The binder covers a surface made mostly of loops on a DUF7296 domain-containing protein from Bacillales, where exposed aromatic side chains and a methionine lie among acidic residues and accessible backbone groups. The starting design, a 73-residue minibinder, meets this surface with two helices and the loop between them. All structures and binding effects described here are computed, and none is measured.

Target sequence: MSLKYYTAHQNNSGGYFIQNNDVRETVIIQANNVEDALKKLEMITEDYSEYCPCCGERWSEYWDDEDGTEQPMIYGENVYETSPTMFRESAIIYHADGRKEIVVHESKGDI

Starting binder sequence: SREEDRRFFAKEYRRIAVLRQQIRNLIRRYRRYLAAFGGRLSRADDQDFLKILAYLQREVAEAEARIRARRAQ

This is the structural model for those sequences.
């Protein structure tokens, strides 16, 4: 009934993030409930699974907010207003209408 | 019910485990960046690291509080 955004984070298993047109460091899914968001996440990440003993599974069932949010969020902040840092480089949003939207916060590792 | 309680606690403990793993991964990532950049990051990067860490730690604390509250019922 009510569409919400659900935010999941990729672990850097193996020391890196997979970043392409399907997945980014953060994957945000617009869905009617968290169960539907999980189904979509599993389909999206099916080909990008990896377990690392030191880092855990690349994709976990952790959501920043299991009740969902009215806007796409990352660590409690609006993804469109997050400052670019080396800890928030990119996100991909899977909108309910089928649009895929990549939000890139390029970081150059400045000192 | 007892089954609802089991599902609640299983979910919260799994959430805490995942959050703690994310904290470890974040700290490892920070240390790796420090090594790559001569032991110092920009002020913005340091501040964002601390902000994300604080967020994840608060999420752990909130999950622990939900567990305590459920047990008190």
């Amino acid at each position: 009934m009510s569409l919400k955004y659900y935010t999941a984070h990729q672990n850097n298993s193996g020391g890196y993030f997979i970043q392409n047109n399907d997945v980014r460091e953060t994957v945000i899914i617009q869905a009617n409930n968290v169960e539907d968001a999980l189904k979509k996440l599993e389909m999206i990440t099916e080909d990008y699974s990896e377990y690392c003993p030191c880092c855990g599974e690349r994709w976990s069932e952790y959501w920043d907010d299991e009740d969902g949010t009215e806007q796409p969020m990352i660590y409690g902040e609006n993804v469109y207003e997050t400052s670019p840092t080396m800890f928030r480089e990119s996100a991909i949003i899977y909108h309910a209408d089928g649009r895929k939207e990549i939000v890139v916060h390029e970081s150059k590792g400045d000192i | 019910s007892r089954e609802e309680d089991r599902r609640f606690f299983a979910k919260e403990y799994r959430r805490i485990a995942v959050l703690r793993q994310q904290i470890r991964n974040l700290i490892r990532r920070y240390r790796r960046y420090l090594a790559a950049f001569g032991g110092r990051l920009s002020r913005a990067d340091d501040q964002d690291f601390l902000k994300i860490l604080a967020y994840l730690q608060r999420e752990v604390a909130e999950a622990e509080a939900r567990i305590r509250a459920r047990r008190a019922q």

The first candidate puts Y33F and D48L into the starting design, and the pair reads as a large predicted loss for binding. In the starting binder, Y33 hydrogen-bonds to the backbone of target M86, while D48 hydrogen-bonds to target T85 and forms a salt bridge with target R88. Neither new side chain can make these polar interactions. The variant has no reliable modelled placement, so their loss is only a plausible cause, and the starting design remains the current lead.

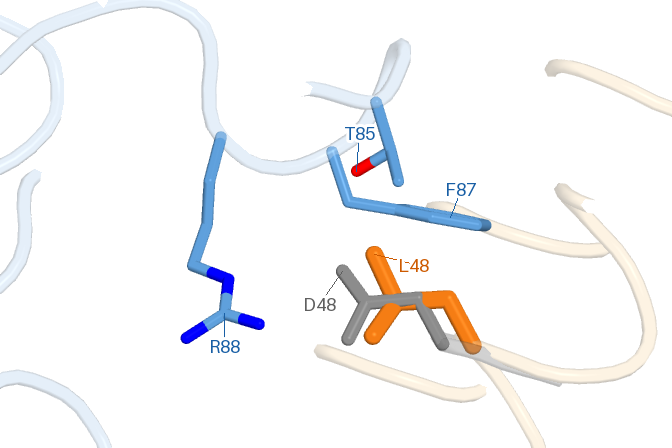
Binder replacement D48L beside target T85, F87 and R88, with the old side chain in gray, the new one in orange and target residues in blue. Each close-up shows one of several predicted models, with close polar atoms joined by dashes; the text counts only contacts that most of the models share.

Against the current lead, the A44L and I52F variant is predicted to bind far more weakly. On binder helix 2, A44 only grazes target T85, whereas I52 nestles among target Y75, F87 and R88. A phenyl ring may be too bulky for that space, although no dependable complex emerges to show it.

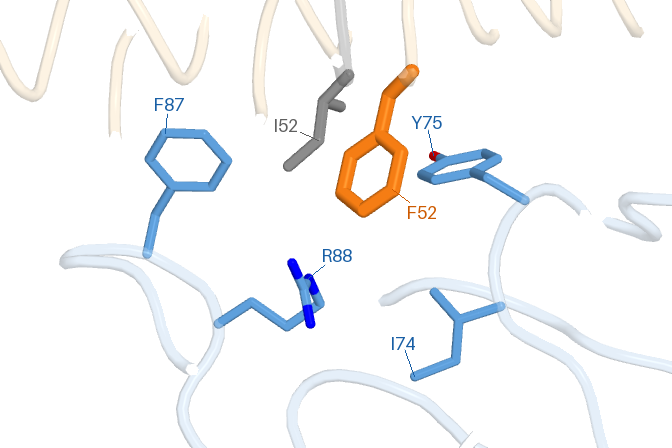
Binder replacement I52F among target I74, Y75, F87 and R88.

The call for Q21M with I52T is that predicted binding is sharply down. Methionine on binder helix 1 keeps the contact with target C55 and adds target N11. Threonine at 52 still touches target Y75 but loses target F87 and R88, suggesting that a smaller, more polar side chain fills this site poorly.

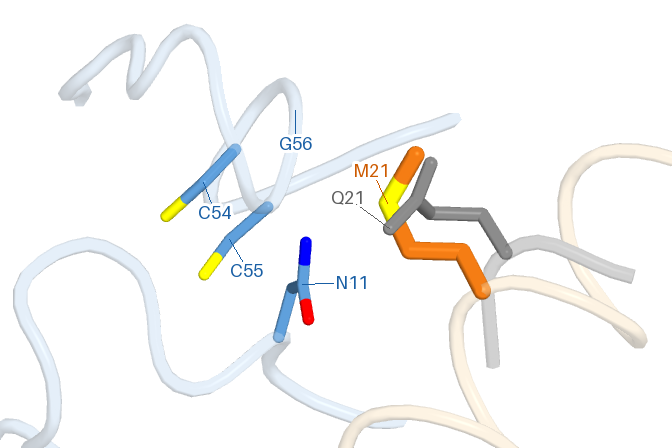
Binder replacement Q21M near target N11, C54, C55 and G56.

Taken together, L41F and Y55E amount to a large loss in computed binding. In the current lead, loop residue L41 rests against target M86 and F87, and Y55 on helix 2 lies along target D64, Y75 and G76. The variant cannot be placed with confidence. Glutamate would substitute a negative charge for a ring beside target D64, and phenylalanine might crowd the loop.

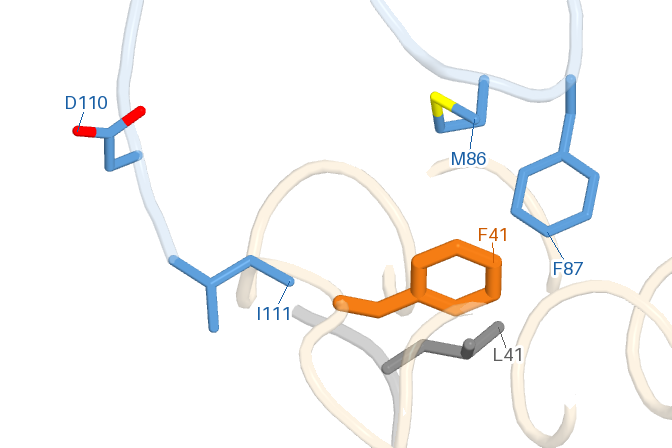
Binder replacement L41F with target M86, F87, D110 and I111.

Compared with the current lead, the Q21L and D45N variant is predicted to bind more tightly. Leucine keeps the contact with target C55 and offers it a nonpolar surface. Asparagine on helix 2 retains the packing and backbone hydrogen bond with target M86 and adds a bond to the backbone of target D110, an acidic residue that a neutral amide may approach more easily. Binder R24 also gains a hydrogen bond to the backbone of target C54. The credit cannot be divided, and both replacements are carried forward in the new lead.

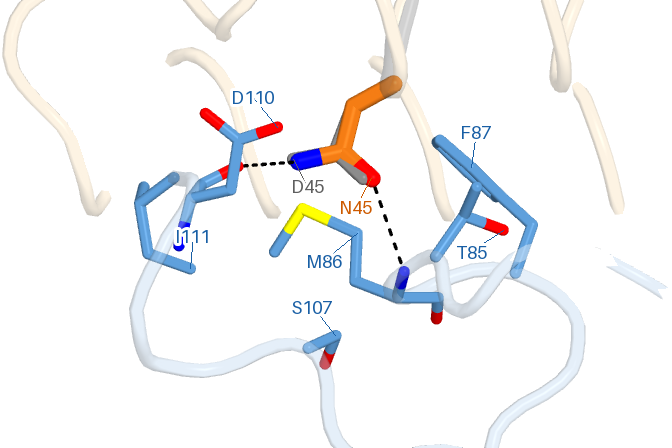
Binder replacement D45N with target T85, M86, F87, D110 and I111.

R32G with L41N registers as a predicted loss for binding. Binder R32 only brushes target N12 and G15, but L41 sits against target M86 and F87, and neither new residue holds a lasting contact. Binder Y33 and F37 also lose interactions with that patch. The leucine may organize a nonpolar cluster, though glycine could also loosen helix 1.

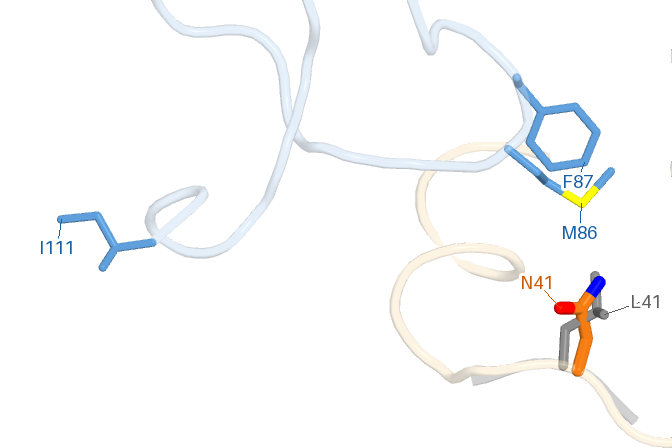
Binder replacement L41N beside target M86, F87 and I111.

Relative to the current lead, the R15D and K51E variant is expected to bind much more weakly. Binder R15 pairs with target E66 and hydrogen-bonds to the backbone of target W63 and D64, while binder K51 pairs with target E77. Both reversals would point an acid at an acid. Repulsion is a reasonable inference, but the modelling settles on no trustworthy arrangement.

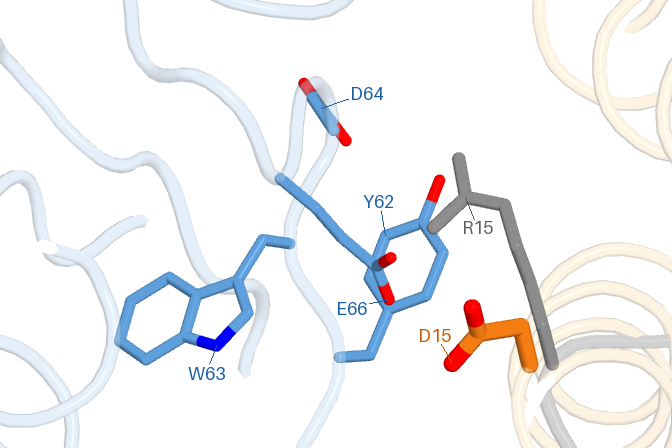
Binder replacement R15D, with the variant laid onto the earlier design's pose, near target Y62, W63, D64 and E66.

For K11L with D48L, the verdict is that predicted binding falls steeply. Leucines cannot sustain the salt bridges from binder K11 to target E66 and from binder D48 to target R88, or the hydrogen bond to target T85. The variant's position on the target is uncertain. D48L has now appeared in two large losses, which casts suspicion on it without isolating it.

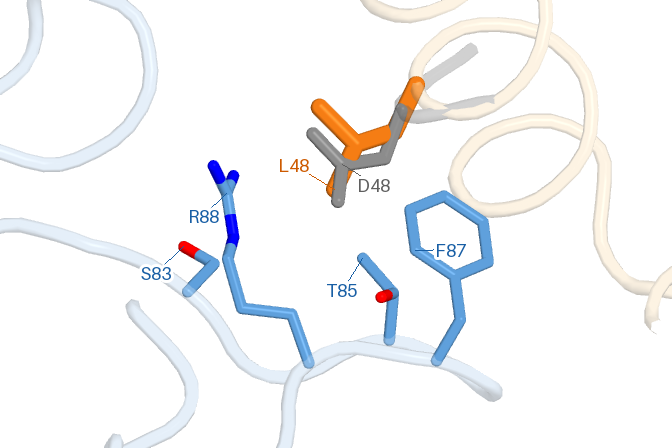
Binder replacement D48L with target S83, T85, F87 and R88.

K11Q with E59L appears neutral for predicted binding, and the current lead is kept. Glutamine gives up the salt bridge to target E66, while leucine on helix 2 turns a glancing approach to target D64 into packing. Binder Y55 loses its hydrogen bond to that residue's backbone, and binder N25 gains contact with target C55. Either the lost interactions matter little or the gains offset them.

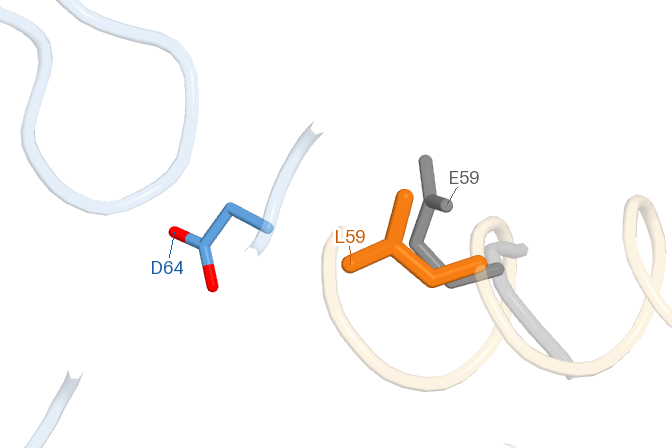
Binder replacement E59L beside target D64.

Set against the current lead, the R15K and R28L variant binds more weakly in the prediction. Lysine still touches target Y62 but loses the bridge to target E66 and the backbone bonds to target W63 and D64. Leucine, farther along helix 1, forfeits the bond to the backbone of target C54. Positive charge alone thus does not reproduce the contacts at 15, perhaps because arginine reaches farther and donates hydrogen bonds in several directions.

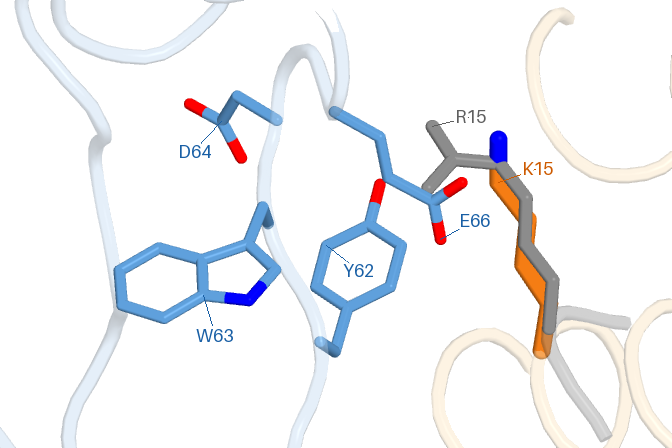
Binder replacement R15K with target Y62, W63, D64 and E66.

The call for R29L with I52N is that modelled binding is down. Leucine on helix 1 keeps the packing against target F17 and F87 and adds target N12, but lacks arginine's bridge to target E25 and its bond to the backbone of target M86. Asparagine at 52, like threonine, retains only target Y75. The binder also shifts, with its K11 and R15 trading target E66 for D67, so the cost may be spread across the interface.

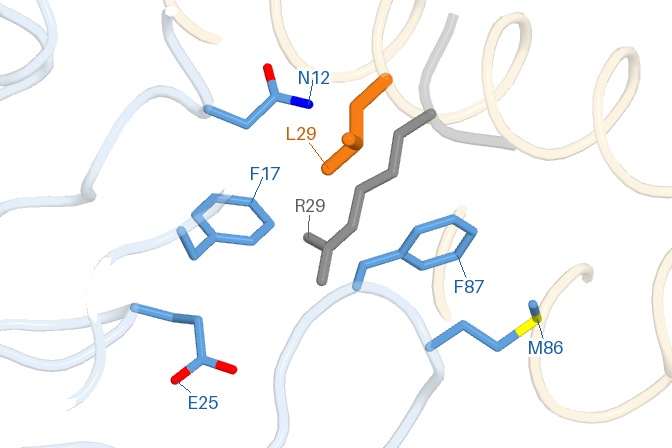
Binder replacement R29L among target N12, F17, E25, M86 and F87.

R31E with E59Q comes out as a predicted gain for binding. Position 31 on binder helix 1 has no persistent target contact before or after. Glutamine at 59 skims target Y62 as well as D64, and binder L26 loses its contact with target F87. These contacts do not explain the gain, although removing a negative charge near target D64 could help. This candidate becomes the current lead, and both replacements are carried forward.

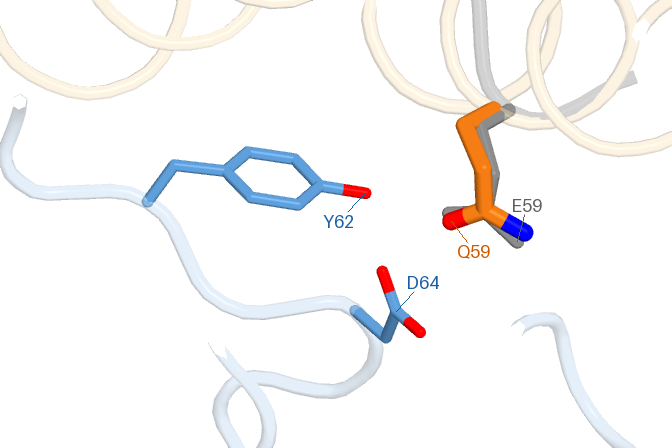
Binder replacement E59Q near target Y62 and D64.

The Y33L and Y55F variant and the current lead are predicted to bind about equally, so the lead stands. Leucine still lies against target M86 and F87, and phenylalanine against target D64, Y75 and G76. Each tyrosine's hydrogen bond to the target backbone disappears, which suggests that these positions contribute mainly through nonpolar contact.

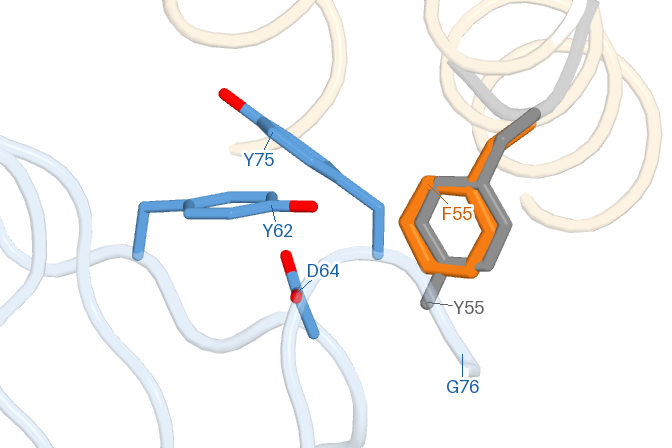
Binder replacement Y55F with target Y62, D64, Y75 and G76.

For I52T with Y55I, computed binding is far lower. The original residues sit about a turn apart on binder helix 2 and both touch target Y75. No reliable complex is obtained for the variant. Shrinking both side chains may strip this patch of its cover, and branched isoleucine is probably a poor substitute for a flat ring at 55.

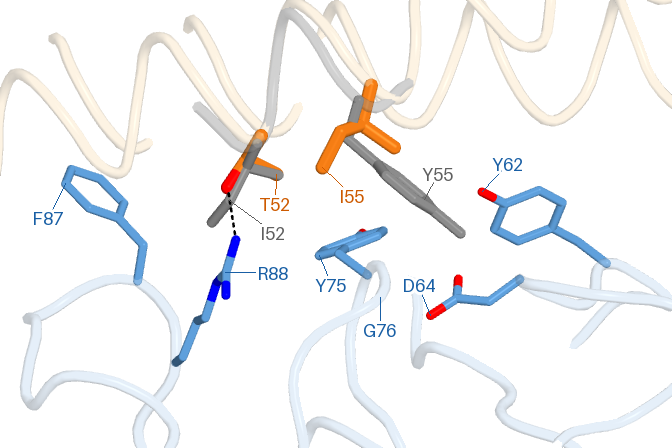
Binder replacements Y55I and I52T with target Y62, D64, Y75, G76, F87 and R88.

R15A with F49Y counts as a predicted loss for binding. Alanine touches target Y62 but cannot supply the bridge to target E66 or the backbone bonds to target W63 and D64. Tyrosine on helix 2 preserves the contact with target F87, while binder Q22 and Y55 lose packing elsewhere. The result fits a need for arginine at 15, though the added hydroxyl at 49 may carry its own cost.

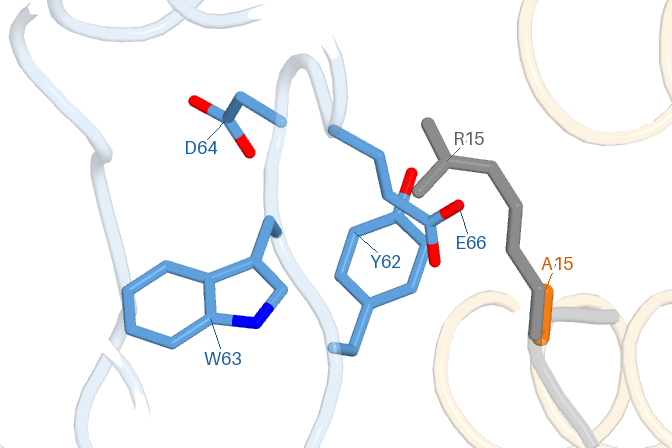
Binder replacement R15A beside target Y62, W63, D64 and E66.

Beside the current lead, the R14H and Y55F variant is expected to bind much the same, and it is not adopted. Histidine on helix 1 exchanges a salt bridge with target E61 for a hydrogen bond to its backbone. Phenylalanine again holds the packing against target D64, Y75 and G76, further suggesting that the hydroxyl is dispensable.

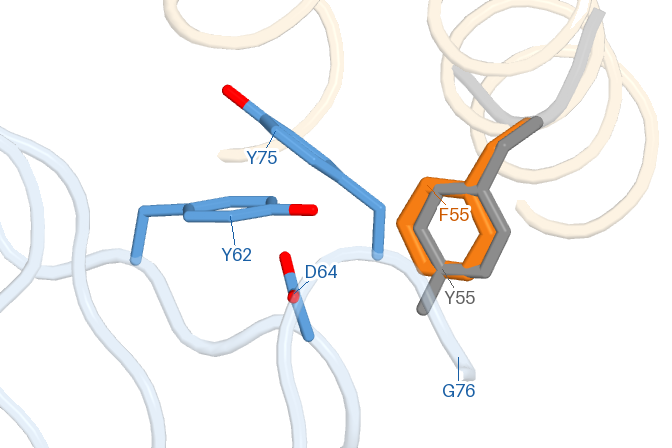
Binder replacement Y55F near target Y62, D64, Y75 and G76.

The verdict on R14M with L19M is that predicted binding drops. Methionine at 14 loses the bridge to target E61 and scarcely reaches that residue, while methionine at 19 stays against target Y62. Binder L56 loses contact with target Y75, although binder R15 and Q59 gain interactions. The contrast with histidine hints that a polar contact at 14 is useful, but a more flexible side chain at 19 could also be responsible.

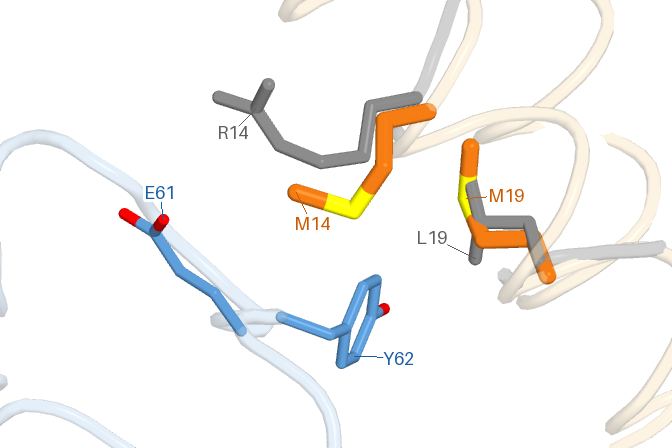
Binder replacements L19M and R14M beside target E61 and Y62.

Q22E with F49H reads as a loss in modelled binding. Glutamate on helix 1 still touches target Y62 but brings negative charge toward an acidic surface. Histidine loses phenylalanine's contact with target F87, possibly because it is smaller and more polar. More distant contacts also lapse, including the hydrogen bonds from binder N25 to target N11 and from binder S42 to target I111.

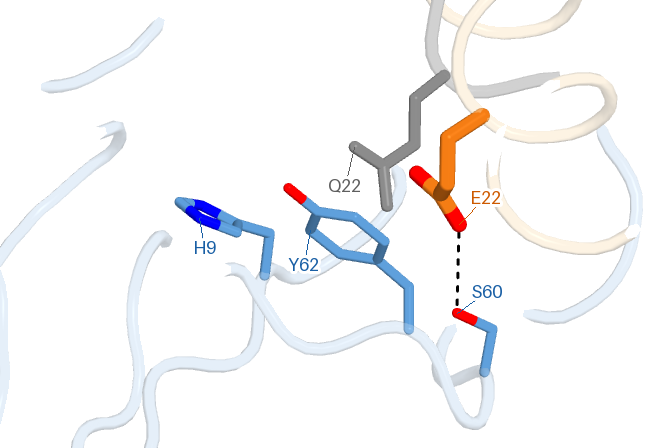
Binder replacement Q22E with target H9, S60 and Y62.

Compared with the current lead, the A44E and Y55F variant is predicted to bind about as well, and the lead is unchanged. Glutamate, like alanine, only grazes target T85, consistent with a tolerant position at the rim. Phenylalanine once more keeps the ring's packing without the bond to the backbone of target D64.

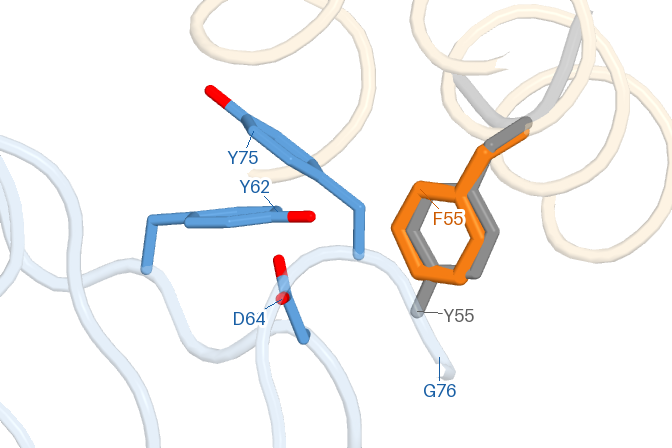
Binder replacement Y55F alongside target Y62, D64, Y75 and G76.

The best design overall is the twelfth candidate, which carries Q21L, R31E, D45N and E59Q and is predicted to bind far better than the starting design, with a confidently modelled interface.

Final binder sequence: SREEDRRFFAKEYRRIAVLRLQIRNLIRRYERYLAAFGGRLSRANDQDFLKILAYLQRQVAEAEARIRARRAQ

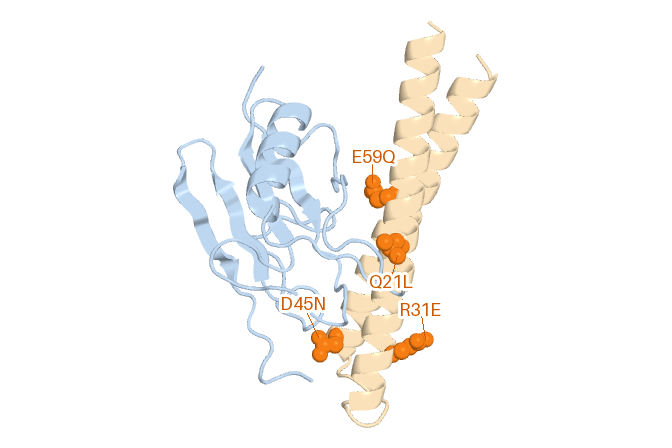
The whole final complex, with the target in pale blue, the binder in pale orange and side chains that differ from the start as orange spheres.

The predictions favor a binder that covers target Y75, M86 and F87 with well-fitted nonpolar side chains: leucine at binder position 41, phenylalanine at 49, isoleucine at 52 and an aromatic ring at 55. Tyrosine or phenylalanine serves at 55, and leucine can stand in for tyrosine at 33. Around this patch they favor polar groups matched to the target, namely binder R15 for target E66 and the nearby backbone, binder R29 for target E25, binder D48 for target T85 and R88, and binder K51 for target E77. Binder R24, N25 and R28 supply hydrogen bonds to the backbone of target C54 and C55. Leucine at binder position 21 and neutral amides at 45 and 59, near target acids, accompany the predicted gains, as does glutamate at 31, which has no evident interface role.

Because replacements come in pairs, each single-position preference is an inference. With that limit, the predictions disfavor acids at binder positions 15, 22, 51 and 55, any tested substitute for arginine at 15, leucine at 48, polar substitutes at 49, and either bulkier or more polar side chains at 41 and 52.